A phenylalanine sits on a loop of our target, the bacterial enzyme serine acetyltransferase, and three side chains of the starting nanobody gathered around its ring. Every structure and binding effect here was predicted by a model, and none was measured.

Target sequence: MGLPERLVSKRGSRLARLALMPFNISIPAAVEIGKDFRLVHYGFGTIILPEVTIGDRVRIYHQVTVGRKDAHLTRDQSGFERIVIGDDVVLFPGCKVLGGPGVTTIGNGTMIGANAVLLTSTGENEIWAGNPARLVGHRKDL

Starting nanobody: QVQLVESGGGLVQAGGSLRLSCAASGSIEFPMMTGWYRQAPGKQRELVAAIDFLDRISYADSVKGRFTLSRDNAKNTVYLQMNSLKPEDTAVYYCNVIAVGDYWGQGTQVTVSS

Predicted starting complex, target first:
Amino acid sequence: MGLPERLVSKRGSRLARLALMPFNISIPAAVEIGKDFRLVHYGFGTIILPEVTIGDRVRIYHQVTVGRKDAHLTRDQSGFERIVIGDDVVLFPGCKVLGGPGVTTIGNGTMIGANAVLLTSTGENEIWAGNPARLVGHRKDL
Amino acid sequence: QVQLVESGGGLVQAGGSLRLSCAASGSIEFPMMTGWYRQAPGKQRELVAAIDFLDRISYADSVKGRFTLSRDNAKNTVYLQMNSLKPEDTAVYYCNVIAVGDYWGQGTQVTVSS
């Protein structure tokens, strides 16, 4: 577990929040994070909304955005509720997971490819790529 | 744009060996899965062997113990060593890389005579 992951786990601390500033990471304390979370390439530039739940063994690369599709609307105008990221999910560099309205779910084991723009929920063990992201494969039990 | 080129196919007698190569014309960044598929006439394309982004390798049950997938990152090349070949291994073999895009080679014919 690297330094950014340890600092994220301790975000209640003022010192940890201050130490995270050079990484340009925004992961609010409200984000629930499971066990064995990884910020690959230090997670540089990764931004996650507060209304996000992250499961176990999730890997999130640098410059990932987990946000809402309707960012032009205020929260009062938005139908966005939350994004649920399942266990064993991998979010590759530069991908955008944009949720809403309601709950958007990324199924367990699913991978979202580099620079992909995901606009919908997924099933489990899927591989998505492109802008807009499309289902292009299934993660085999390797 | 990166292209995948398969080579090494051909005609071989049952029990023989072939080594397939898949060369990429350039780097493919952050591959999620790289592997080999095959398609026999009148059948659906099926996964033969794959390697994921953590270098974990998986094989179809029908080829376990006979086929070995390997990778040479310096050459941007993936190999499939096929030993103890059977007539049912006859198919067009395709290289696939899933990354920012879904890349496929043109296919190489493998024919195993009895």

Numbering runs sequentially along each chain, without an antibody scheme. That phenylalanine was the target's F92, and its binder partners were F30 and M32 in CDR1 and F53 in CDR2. Each step altered the best design so far, the incumbent.

## Positions 98 and 99

Binding under I98L and A99I, both in CDR3, was predicted to be severely impaired. The binder's I98 had rested on the target's strand residues I127 and V136, while A99 grazed its G113 and A129. The variant could not be placed reliably, and neither substitution could be blamed alone.

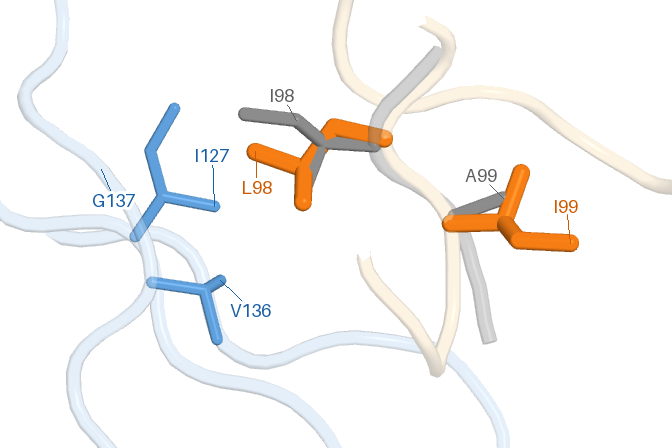
I98L and A99I laid onto the earlier pose near target I127, V136 and G137, with old side chains gray, new ones orange and target residues blue. The close-ups each come from a single predicted structure, whose polar contacts are dashed; the description keeps to bonds found in a majority of the models.

## Positions 53 and 99

The computed call for F53W with A99R was a heavy loss. The binder's F53 had nestled against the target's R59, V90, F92 and M111. Both replacements added bulk, so crowding was plausible, but no dependable pose emerged to show it.

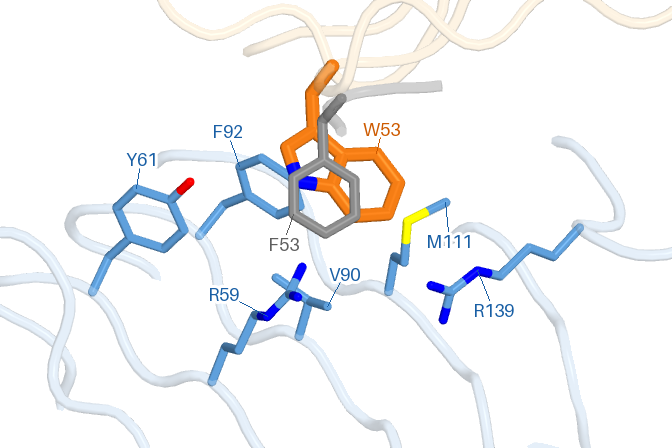
F53W with target R59, V90, F92 and M111.

## Positions 98 and 100

I98V with V100Y: essentially no change in predicted binding. The shorter V98 only brushed the target's I127, A129 and V136, while Y100 kept valine's contact with target A114 and added N115. Binder F30 also slipped off target F92. Gains and losses may have cancelled, and the incumbent stayed.

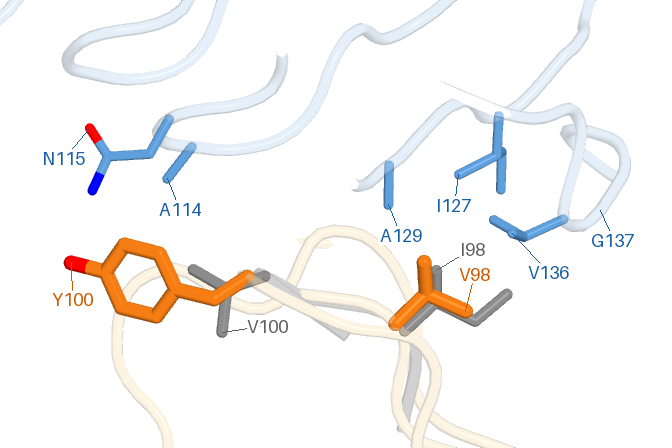
V100Y and I98V with target A114, N115, I127 and V136.

## Position 99

A99Y appeared, in the model, to impair binding. Alanine's light touch on the target's G113 and A129 gave way to an uncertain pose. A light contact need not mean spare room, and the ring may not have fitted.

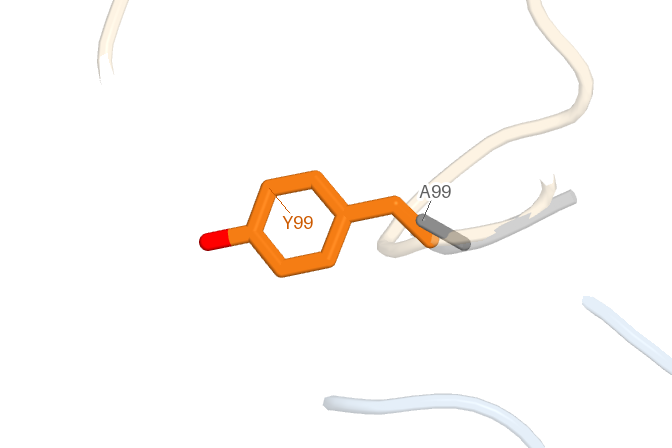
A99Y, with no target residue close enough to be drawn.

## Positions 52 and 58

Binding under D52A and S58T, in CDR2, was predicted to fall sharply. The binder's D52 had no lasting target partner, and S58 lay against the target's L142. With no trustworthy pose for the variant, the contacts left the loss unexplained.

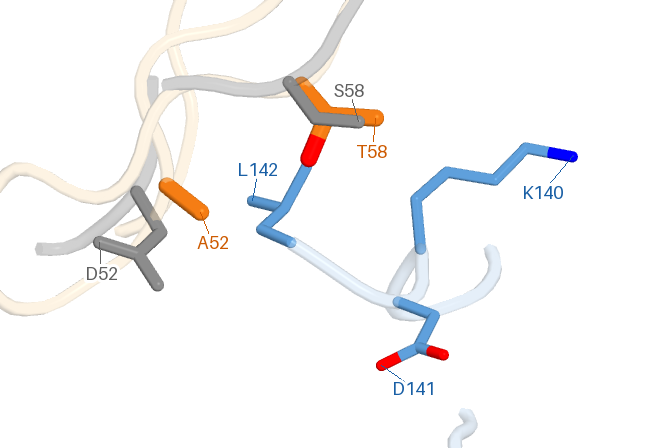
S58T and D52A laid onto the earlier pose near target K140, D141 and L142.

## Positions 52 and 99

The modelled verdict on D52N with A99L was a loss. Yet the neutral N52 now touched and hydrogen-bonded to the target's D141, and binder R56 no longer sat near the like-charged target R139. L99 only skimmed target G113, A114 and A129, while binder F30 traded target F92 for H62. A new hydrogen bond, then, did not guarantee a better design.

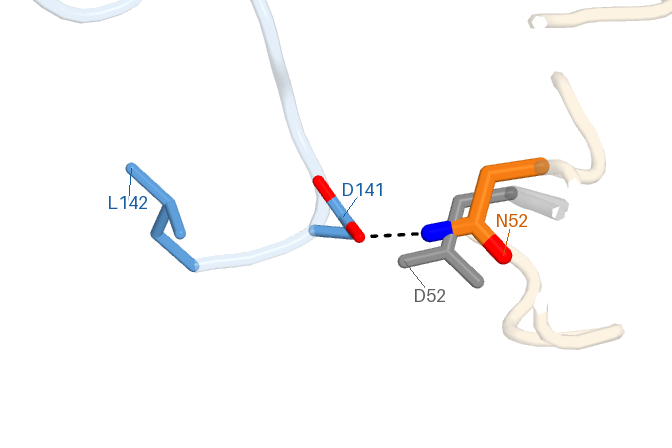
D52N with target D141 and L142.

## Positions 58 and 99

S58K with A99L: a much worse binder, by prediction. A long, charged lysine replaced the serine beside the target's greasy L142, and no credible pose remained. Leucine at 99 had allowed a pose in the previous step, which cast some suspicion on the lysine.

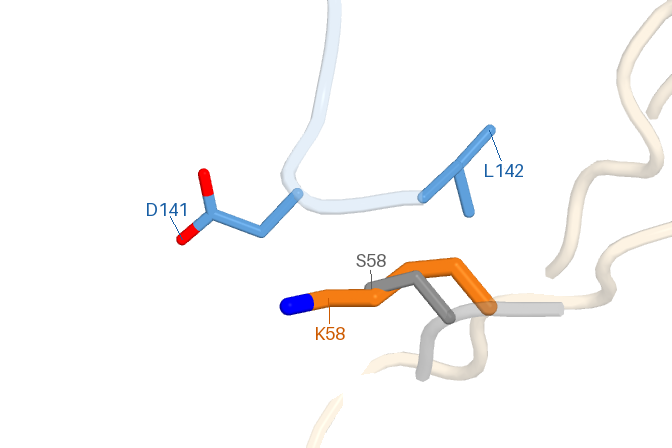
S58K with target D141 and L142.

## Positions 30 and 53

F30Y with F53L appeared to weaken predicted binding greatly. The binder's F30 had lain against the target's H41, Y61, F92 and P93. Adding a hydroxyl there while removing the ring at 53 altered two partners of target F92 at once, and the model found no convincing placement.

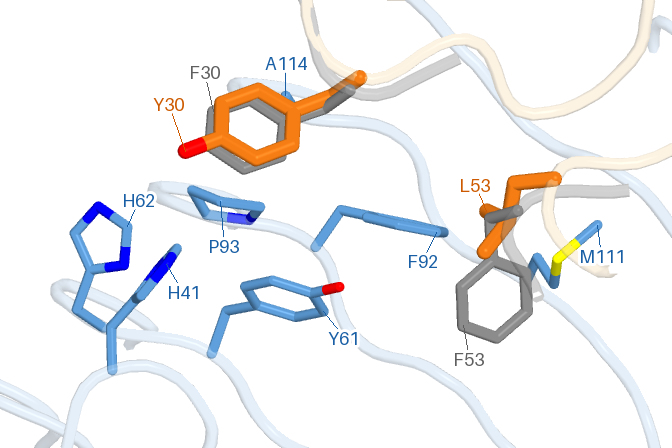
F30Y and F53L with target H41, Y61, F92, P93 and M111.

## Positions 33 and 102

Binding under M33R in CDR1 and D102N in CDR3 was predicted to improve. Like methionine, R33 leaned on the target's I127, but its charged tip also hydrogen-bonded to the backbone of target H138 and formed a salt bridge with D141. Arginine suits such a spot, having a greasy stem and a polar end. Meanwhile N102 settled onto target V136, which aspartate had only grazed. Either could have helped, and both entered the new incumbent.

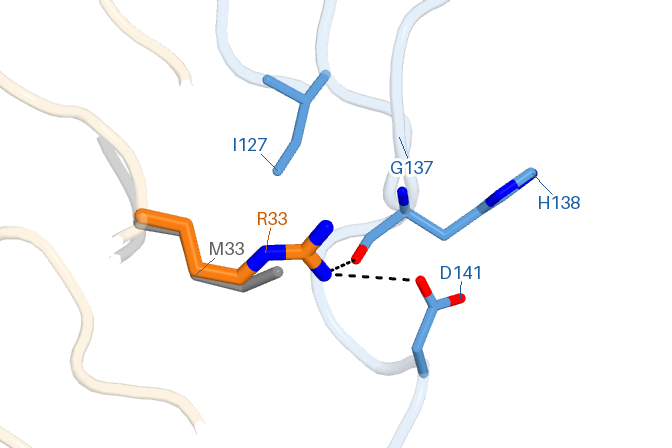
M33R with target I127, H138 and D141.

## Position 30

The computed call for F30Q was a large loss. Where phenylalanine had covered the target's H41, Y61, F92 and P93, glutamine merely brushed P93 and A114. This lone substitution suggested that the ring-rich patch needed a broad, nonpolar partner.

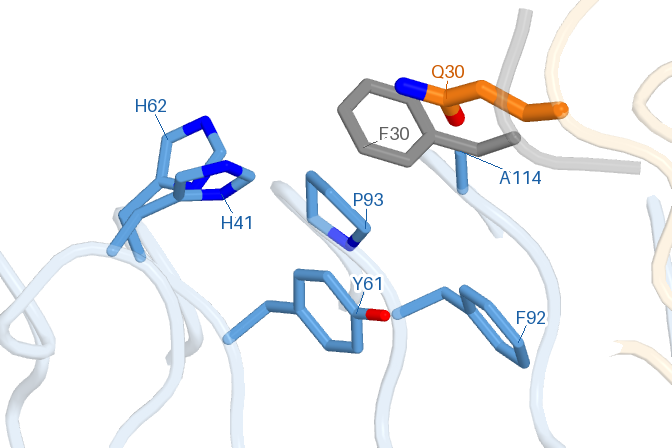
F30Q with target H41, Y61, F92 and P93.

## Position 100

V100S: a better predicted binder. In the incumbent, valine had only skimmed the target's A114, A129 and G130, whereas serine sat snugly on A114. Perhaps the small side chain let CDR3 settle closer, although the earlier tyrosine variant showed that bulk could be tolerated. S100 was carried forward.

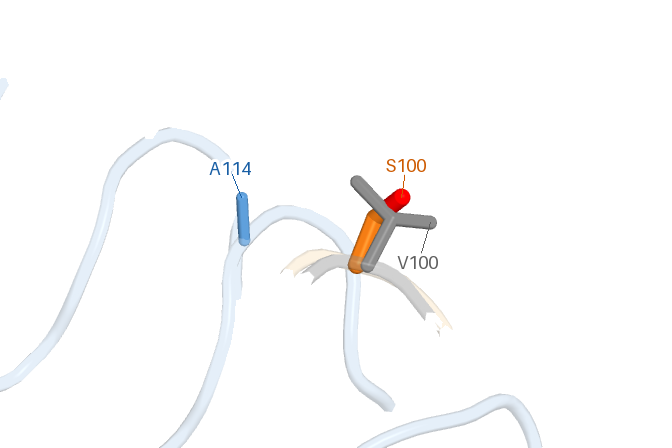
V100S with target A114.

## Position 99 again

A99Y, tried on this newer incumbent, appeared to damage modelled binding badly. Alanine had lightly touched the target's G113, A114 and A129, and tyrosine again left no reliable pose. The repeat strengthened the inference that space here was tight.

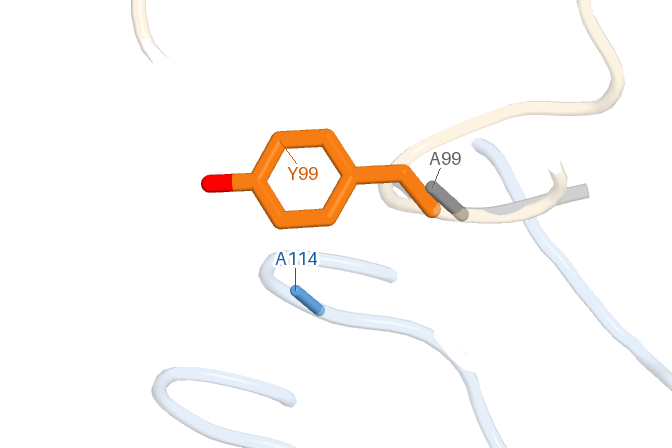
A99Y with target A114.

## Positions 54 and 101

Binding under L54E in CDR2 and G101N in CDR3 was predicted to be improved. Leucine had scarcely met the target's R59, but glutamate supplied the opposite charge and made a salt bridge. N101 brushed target A129 and G130, where glycine had no steady contact. The bridge was the more obvious explanation, though it was never tested alone. Both substitutions joined the incumbent.

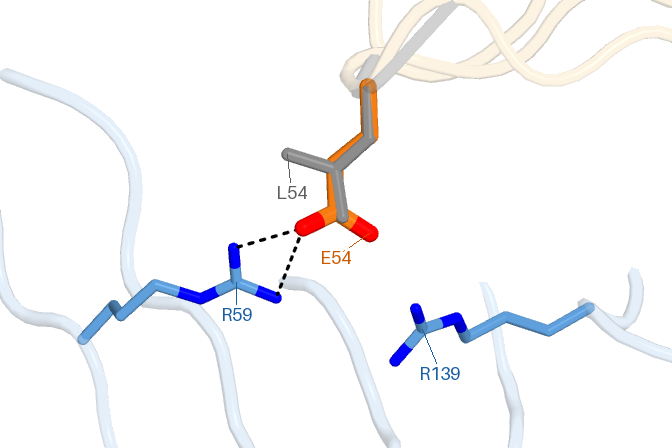
L54E with target R59 and R139.

## Positions 30 and 33

The predicted call for F30Y with R33L was a steep loss. Y30 kept the target's Y61, F92 and P93 but lost H41. L33 still touched target I127, yet could make neither arginine's hydrogen bond to H138 nor its salt bridge to D141. Binder M32 also lost target I112, and binder I98 lost I127. The damage could not be divided between the two substitutions.

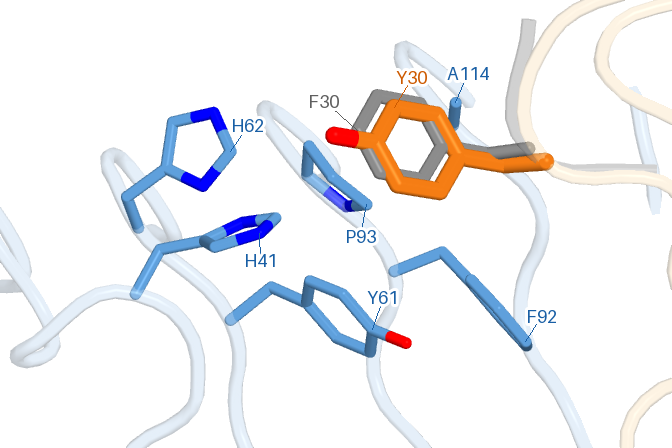
F30Y with target H41, Y61, F92 and P93.

## Positions 53 and 102

F53W with N102F: a far worse binder in the model. Tryptophan held the target's V90, F92 and M111 but lost R59, and binder M32 parted from target I112. F102 lay on target V136, as asparagine had, gaining no new partner. Both variants containing F53W had fared poorly, hinting at a poor fit for the larger ring, though neither isolated it.

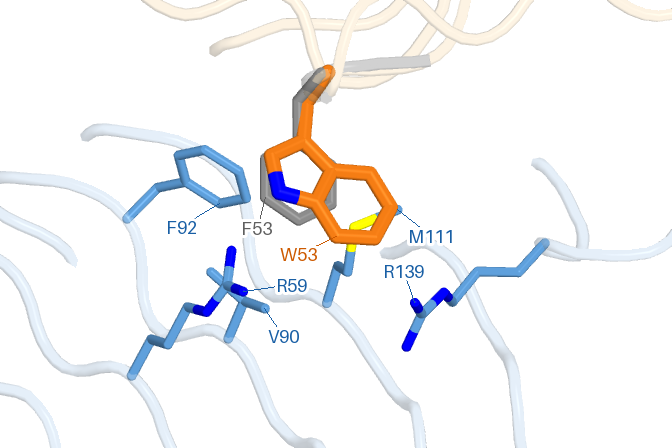
F53W with target R59, V90, F92 and M111.

## What the target asked for

The best design carried M33R, L54E, V100S, G101N and D102N. It was predicted to bind far better than the start, with a confidently modelled interface.

Final nanobody: QVQLVESGGGLVQAGGSLRLSCAASGSIEFPMRTGWYRQAPGKQRELVAAIDFEDRISYADSVKGRFTLSRDNAKNTVYLQMNSLKPEDTAVYYCNVIASNNYWGQGTQVTVSS

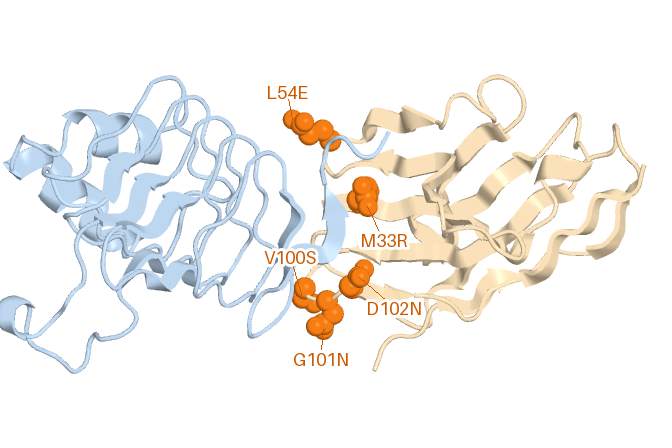
The final complex, with the target pale blue, the binder pale orange and side chains that differ from the start as orange spheres.

The predictions favored a nonpolar core around the target's F92: phenylalanines at binder positions 30 and 53, and M32 reaching across to target M111, I112, G113 and I127. Binder I98 covered target I127 and V136, with the neutral N102 also on V136, while S58 and framework L47 met target L142.

Around that core, they favored complementary charges: arginine at binder 33 for the target's D141 and H138 backbone, and glutamate at 54 for its R59. In CDR3 they favored alanine at 99 and serine at 100, which in the final model touched target A114 and shared a backbone-to-backbone hydrogen bond with target G130.

The clearest things to avoid were glutamine at binder 30 and tyrosine at 99, each unfavorable on its own. On the weaker evidence of paired substitutions, the predictions also discouraged other large residues at 99, tyrosine at 30, giving up the arginine at 33, altering 52 or 58, and resizing the side chain at 53.